# Recognizing a Chryseobacterium transposase with an antibody Fv

An isoleucine ends the target chain, and side chains from both halves of the starting antibody gather around it. The target is a transposase from Chryseobacterium, possibly a single domain of it. Nothing here was measured: every structure and outcome is a computational prediction.

Target sequence: MNIKNIHIGNMIRCKVEEHQISIERISRFLNRTDDEIEMMYQAKSIDTDVLLKWCKLLKFDFFRFYTGHLILYAPQARIDNTTGKNGNTMVFRKSIYTQEVKDFILEKIERGTMTASEVVDRYKIPKTTLYKWLKKI

Starting Fv: VH: QVQLQESGPGLVKPSQTLSLTCSFSGFSSSISGLKLGWIRQPSGKGLEWLAYIRLDGEKYYNPSLKSRLTISKDTSKNQVSLKITSVTAADTAVYFCARLRRGILPYWGQGTLVTVSS VL: DIQMTQSTSSLSASVGDRVTITCRASQRIGIDVAWYQQKPGKAVKLLIYYMELLKSGVPSRFSGSGSGTDYTLTISSLQQEDFATYFCQQHYYQTTTFGQGTKLEIK

Folding the sequences together gives this model.
């Protein structure tokens, strides 16, 4: 998987095919012509307001592909998500590491271009998480 | 059953070239990304890595010995070979073949003794 | 180059003892440490990798830990088959290096 070269139009088209949604429904929901929708399938980038409409239509979070990149460049500060913190903060409990991020990191370690210690330090991945990925030697 | 077996000459005269072969088997996945390497141990001394080769072609040598080392592969025979030129008594050691992964050596051969002597 | 120093070359112990073997790295290397067991006439065995992960098939009496640049291999209850030489290894750089070895002998 090439995490750095997201083709968002391809990903949307694959999800449309999985959901079997008619072009007529898509066209009405997005307020776009059939030709405009076909152009979106070919596009490597899309306006974020349009992408949000696609997420709503398909009940799928396409923004995860981009936040996967952000984990590599802007690691989030650690947050205690158990209790007692500001109630206005939304905390996701799903795994934040997509398969694409895991594959990227494992390839760097496997090739020797980055060590496991450097991965922990640079990407702020907890060592216990990394151990799960590296357990088979 | 991962298996690594070293084969070597036993005795080599000074100034000659030492040739070693490692036969490998029992790897269940694609072998193109497999790394195999050579480590030596002089009698009563520590371990010194020498070189490794990734079977898709990438090679690495210990910089202190690089001018004397050549590592090669023959994937049709499941073999990796090491040559050390211009040997001296300092090259007398047990030579090990090992699987290398992520810098770690999870599988080693039994070793083969090579003595450099007149 | 990263030097790995095992300051104790030989250690005597009895069956049942708790044994600790130490290794110091010349710089910070995080979790990129492995431990090996060597017996005469046998293949070298990996025991511990990434500082504390136990290789499949290695008895649970073996464990690894580390703090700063100091690393330890611990055998919680020594068995007859554990008398061997033990090496630490750094795999932080591609030019991997080993400690000098600690020979564990029966008292």
């Amino acid at each position: 998987m090439n995490i750095k070269n997201i083709h968002i139009g391809n990903m949307i088209r694959c999800k449309v095919e999985e959901h079997q949604i008619s072009i007529e429904r898509i066209s009405r929901f997005l307020n776009r012509t059939d030709d405009e929708i076909e152009m979106m399938y070919q596009a490597k980038s899309i306006d974020t307001d349009v992408l949000l409409k696609w997420c709503k239509l398909l009940k799928f979070d396409f923004f995860r592909f981009y936040t996967g990149h952000l984990i590599l460049y802007a690691p989030q500060a650690r947050i205690d998500n158990t209790t007692g913190k500001n109630g206005n903060t939304m905390v996701f409990r799903k795994s934040i590491y997509t398969q694409e991020v895991k594959d990227f990191i494992l390839e760097k370690i496997e090739r020797g271009t980055m060590t496991a210690s450097e991965v922990v330090d640079r990407y702020k991945i907890p060592k216990t998480t990394l151990y799960k990925w590296l357990k088979k030697i | 059953q991962v298996q690594l077996q070293e084969s070597g000459p036993g005795l080599v005269k000074p100034s000659q070239t030492l040739s070693l072969t490692c036969s490998f088997s029992g790897f269940s996945s694609s072998i193109s990304g497999l790394k195999l390497g050579w480590i030596r141990q002089p009698s009563g001394k520590g371990l010194e890595w020498l070189a490794y080769i990734r079977l898709d072609g990438e090679k690495y040598y210990n910089p202190s010995l690089k001018s004397r080392l050549t590592i090669s592969k023959d994937t049709s025979k499941n073999q990796v070979s090491l040559k050390i030129t211009s040997v001296t008594a300092a090259d007398t050691a047990v030579y090990f073949c090992a699987r290398l992964r992520r810098g770690i050596l999870p599988y080693w051969g039994q070793g083969t003794l090579v003595t450099v002597s007149s | 180059d990263i030097q790995m120093t095992q300051s104790t070359s030989s250690l005597s112990a009895s069956v049942g003892d708790r044994v600790t073997i130490t290794c110091r790295a010349s710089q910070r290397i995080g979790i990129d440490v492995a431990w090996y067991q060597q017996k005469p006439g046998k293949a070298v065995k990996l025991l511990i990798y990434y500082m504390e992960l136990l290789k499949s098939g290695v008895p649970s009496r073996f464990s690894g830990s580390g703090s700063g640049t100091d690393y330890t291999l611990t055998i919680s209850s020594l068995q007859q088959e554990d008398f061997a030489t033990y090496f630490c290894q750094q795999h932080y750089y591609q030019t991997t290096t080993f400690g000098q070895g600690t020979k564990l002998e029966i008292k």

Binder residues carry H: for the heavy chain or L: for the light chain, and target residues have no prefix. Numbering runs sequentially along each chain and follows no antibody scheme. Each step mutates the parent, the best design so far.

## 1. H:K35R/L:D32N

H:K35R/L:D32N ranks worse than the starting design, which remains the parent. H:K35 in CDR-H1 only grazes E110 and R111, while L:D32 in CDR-L1 hydrogen-bonds to T115 and S117. A neutral amide may accept those bonds less well, but the variant has no reliable pose to check.

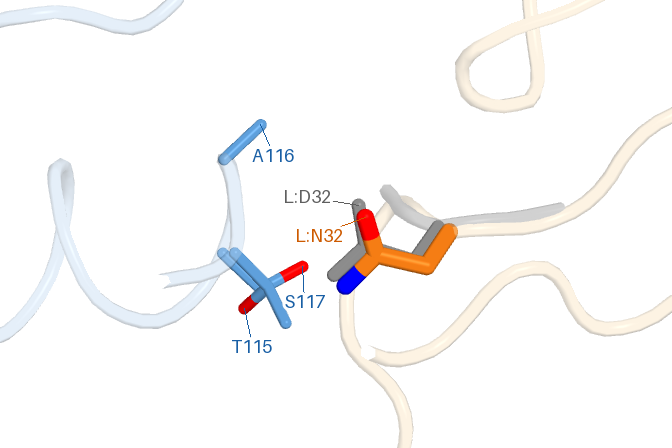
L:D32N laid onto the parent's pose near T115, A116 and S117, with the old side chain gray, the new orange and the target blue. Throughout, dashed lines are the polar contacts of just the one model drawn; only those that persist from model to model count as bonds in the text.

## 2. H:R102Y/L:Q94N

With H:R102Y/L:Q94N, computed binding goes up, giving a new parent. In CDR-H3, H:Y102 keeps the arginine's packing against I109, E110 and L134, and its backbone bonds to E110. The arginine's salt bridge to E110 disappears, but H:K35 forms one. In CDR-L3, where glutamine only brushed G112, the shorter L:N94 rests on it and bonds to the backbone of I109 and E110. Either mutation could account for the gain.

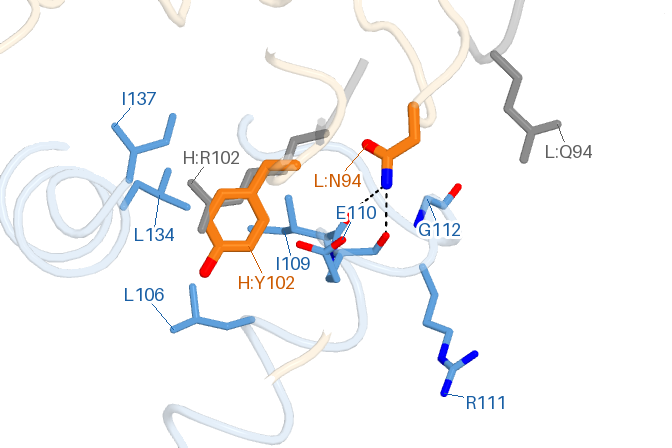
H:R102Y/L:Q94N with I109, E110, G112 and L134.

## 3. L:Y50N/L:L53T

L:Y50N/L:L53T is expected to hurt badly. In the parent's CDR-L2, L:Y50 covers A116 and L134, and L:L53 lies against Y131. Small polar replacements probably cover this hydrophobic patch poorly, although the variant cannot be placed with confidence.

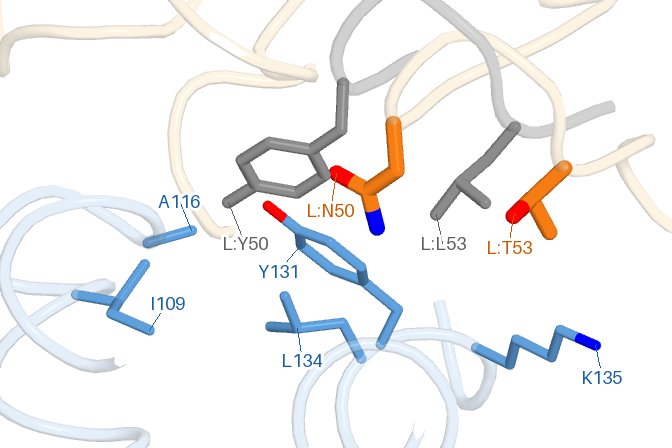
L:Y50N/L:L53T near A116, Y131 and L134.

## 4. H:G33S/L:N94G

Computed binding falls sharply with H:G33S/L:N94G. The new CDR-H1 serine adds only a glancing contact with E110. Glycine gives up L:N94's hold on I109, E110 and G112, and the H:K35 salt bridge also goes. The missing amide is a plausible cause, though not tested alone.

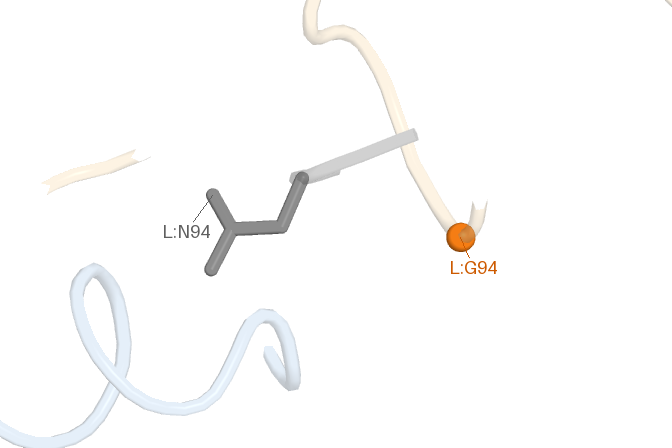
L:N94G, with the parent laid onto the new pose and no target residue close enough to draw.

## 5. H:Y102L/L:D32H

H:Y102L/L:D32H ranks far worse. Leucine may not fill the ring's place among I109, E110 and L134, and histidine may fit poorly where aspartate skims T115. Without a dependable pose, both remain conjectures.

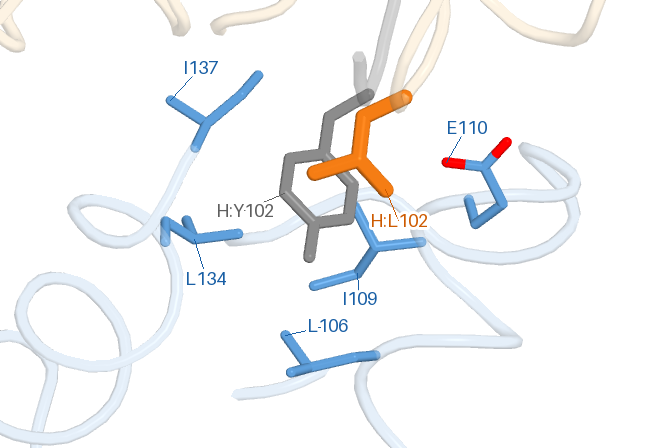
H:Y102L among L106, I109, E110, L134 and I137.

## 6. H:S29E/L:I31L

H:S29E/L:I31L leaves computed binding about level, so the parent stays. Neither residue at H:29 in CDR-H1 holds the target. In CDR-L1, leucine exchanges isoleucine's packing on Y131 for faint contacts with S117, K127 and Y131.

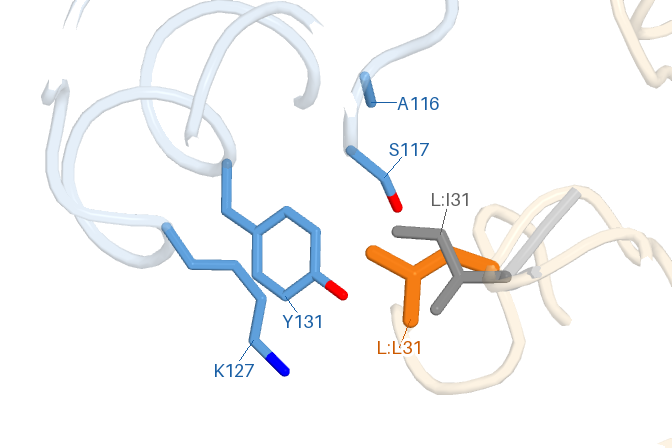
L:I31L beside A116, S117, K127 and Y131.

## 7. H:R54F/L:I31L

H:R54F/L:I31L is expected to help and is carried forward. In CDR-H2, H:R54 pairs with E107 but sits near the positive R111. Phenylalanine gives up the salt bridge, removes the like charge and lies against E110 and R111. L:L31 now leans on K127 instead of Y131. Step 6 points to the phenylalanine as the likelier contributor, without isolating it.

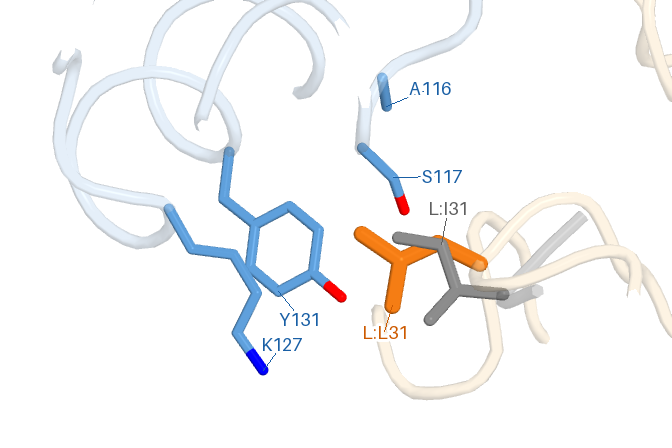
L:I31L with A116, S117, K127 and Y131.

## 8. L:Y50E/L:Y93W

L:Y50E/L:Y93W sends computed binding steeply down. Glutamate puts a charge where a ring covered A116 and L134. In CDR-L3, L:Y93 stretches along T113, M114 and T115 and hydrogen-bonds to E118, whereas tryptophan is bulkier and lacks the hydroxyl. Either change could be costly, and no trustworthy pose emerges.

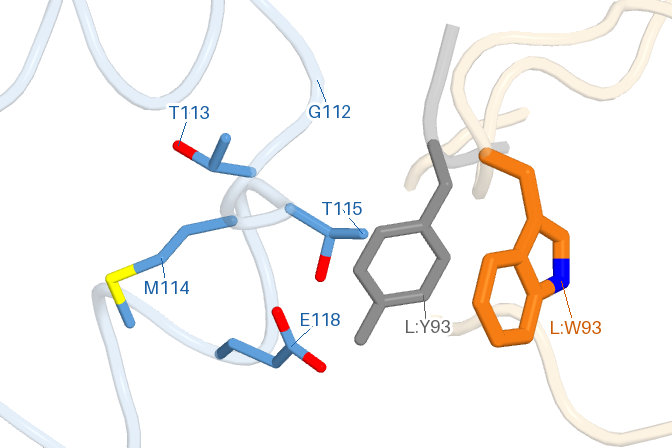
L:Y93W near T113, M114, T115 and E118.

## 9. H:F54Y/L:K55R

H:F54Y/L:K55R ranks worse. Tyrosine stays against R111 and bonds to the E110 backbone, where phenylalanine packed against both residues. L:55 in CDR-L2 remains marginal to I137, and L:L53 loses its packing on K135. These contacts do not clearly explain the decline.

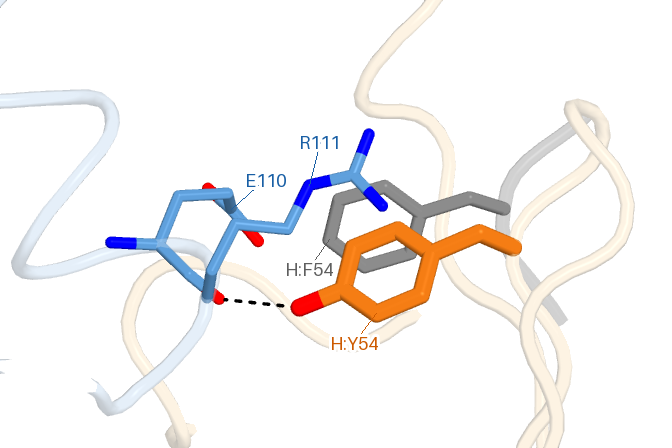
H:F54Y beside E110 and R111.

## 10. L:G30T/L:K55R

L:G30T/L:K55R is expected to hurt. Before and after, L:30 in CDR-L1 hardly reaches S117, and L:55 hardly reaches I137. H:I104 loses its packing on I137, perhaps through a shift in pose, but the cause is unclear.

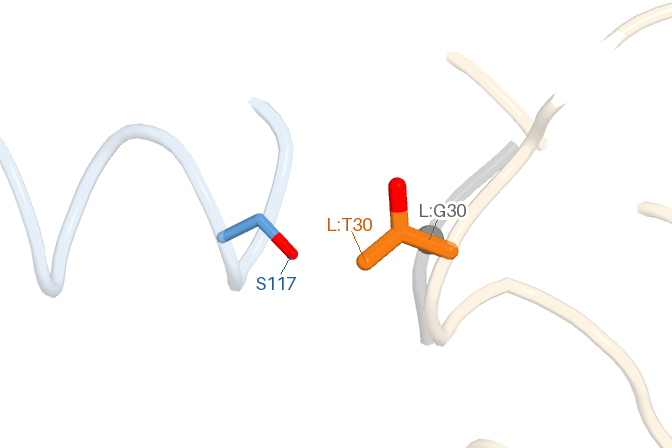
L:G30T near S117.

## 11. H:R101Y/L:D32N

Computed binding drops a long way with H:R101Y/L:D32N. H:R101 in CDR-H3 forms a salt bridge with E110 while resting on I137, and tyrosine cannot supply that charge. L:D32N, at the edge of T115 and A116, also appeared in the decline of step 1 and may share responsibility. The variant's pose is uncertain.

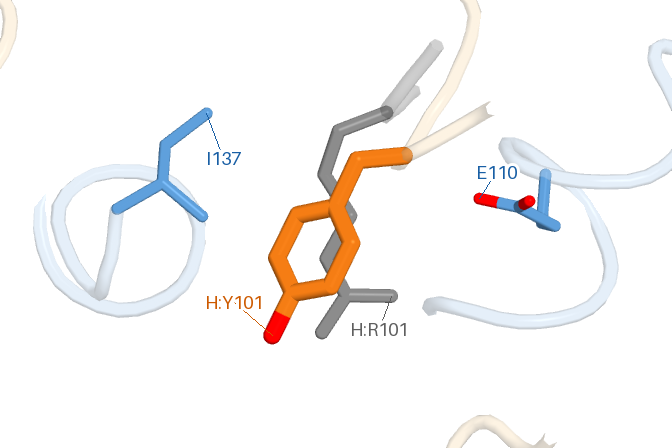
H:R101Y with E110 and I137.

## 12. H:I104V/L:D32E

H:I104V/L:D32E ranks better and becomes the parent. One methylene longer than aspartate, L:E32 turns fleeting contacts into packing on T115 and a hydrogen bond to the A116 backbone. The smaller H:V104 in CDR-H3 eases off I137, while L:Y49 gains a bond to the L134 backbone and L:Y50 settles on Y131. Extra reach may explain the gain, though valine could contribute.

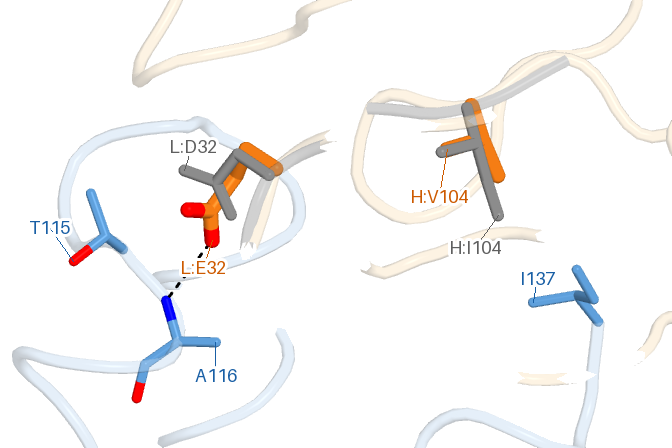
H:I104V/L:D32E with T115, A116 and I137.

## 13. H:I31L/L:K55R

H:I31L/L:K55R ranks about the same and is not kept. H:31 in CDR-H1 makes no lasting contact either way, and arginine lies on I137 as lysine does. This tolerance hints that the partner mutations mattered more in steps 9 and 10, although the parent differed.

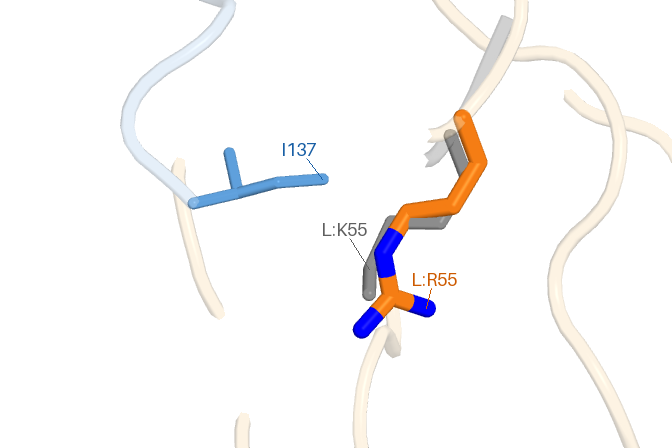
L:K55R beside I137.

## 14. H:Y60W/H:Y107I

H:Y60W/H:Y107I is expected to make little difference, and the parent stands. Either ring at H:60 in CDR-H2 merely brushes R111, and H:107 in CDR-H3 loses only a faint touch on I137. Both positions appear peripheral.

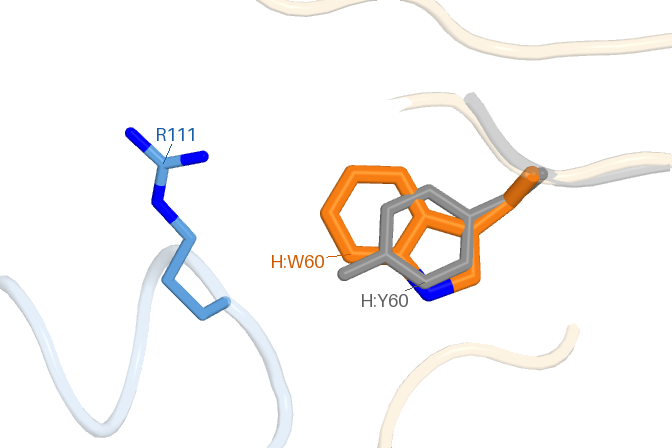
H:Y60W near R111.

## 15. L:K55R/L:Y92T

Computed binding holds steady with L:K55R/L:Y92T, so neither is adopted. Packing loosens between L:55 and I137, and between L:92 in CDR-L3 and T115, suggesting that these contacts carry little weight.

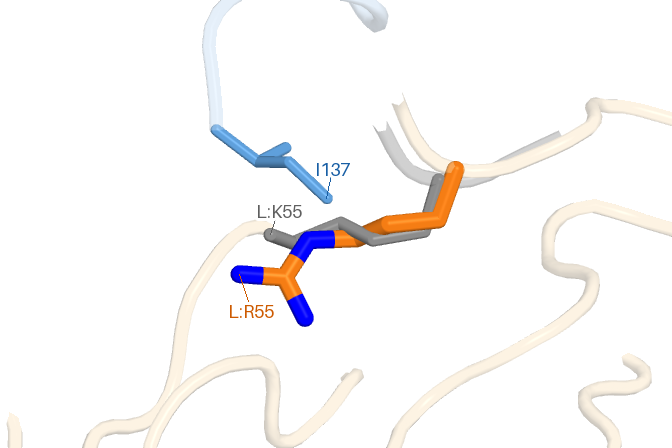
L:K55R with I137.

## 16. H:Y102R/L:E52S

H:Y102R/L:E52S ranks worse. Arginine regains its E110 salt bridge and bonds to the backbone of W133 and K136, but loses the ring's packing on L134 and I137. In CDR-L2, serine forfeits L:E52's salt bridge to K127 and hydrogen bond to Y131. The two losses cannot be separated.

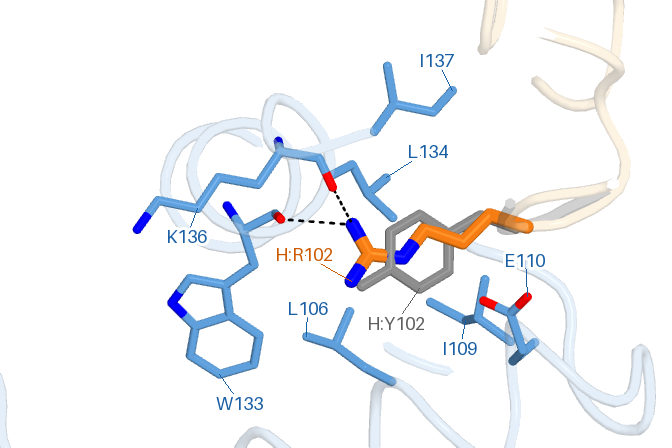
H:Y102R among E110, W133, L134, K136 and I137.

## The resulting design

The best design is that of step 12, which ranks far better than the start. It carries H:R54F/H:R102Y/H:I104V and L:I31L/L:D32E/L:Q94N.

Final Fv: VH: QVQLQESGPGLVKPSQTLSLTCSFSGFSSSISGLKLGWIRQPSGKGLEWLAYIFLDGEKYYNPSLKSRLTISKDTSKNQVSLKITSVTAADTAVYFCARLRYGVLPYWGQGTLVTVSS VL: DIQMTQSTSSLSASVGDRVTITCRASQRIGLEVAWYQQKPGKAVKLLIYYMELLKSGVPSRFSGSGSGTDYTLTISSLQQEDFATYFCQQHYYNTTTFGQGTKLEIK

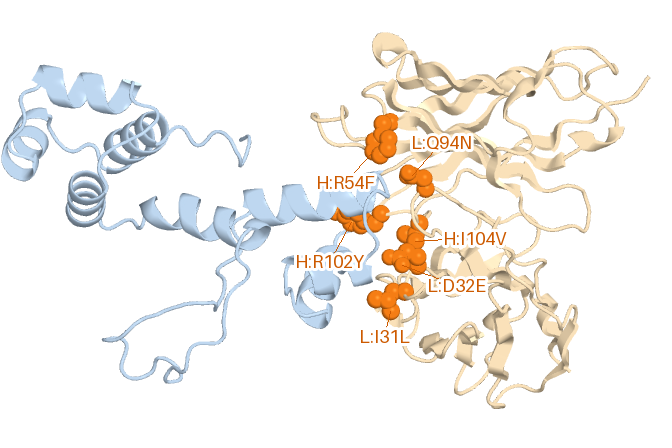
The final complex, with the target pale blue, the binder pale orange and side chains changed from the start as orange spheres.

## What this target wants

Because mutations came in pairs, preferences at single positions are inferences. Around E110, the predictions favor a positive H:R101, an amide at L:94 near G112, and an aromatic H:Y102 spanning L106, I109, L134 and I137. Beside R111 they favor a nonpolar ring at H:54, with H:D56 and H:E58 supplying opposite charge.

Elsewhere on the light chain, they favor L:Y50 and L:L53 over the hydrophobic patch at Y131 and L134, and L:Y93 along T113 to T115. Glutamates suit L:32, reaching the A116 backbone, and L:52, pairing with K127.

The predictions argue against small polar or charged residues at L:50, against asparagine or histidine at L:32, and against removing the L:94 amide, the H:101 charge or the H:102 ring. The changes tried at H:29, H:31, H:60, H:107, L:55 and L:92 bring no predicted gain.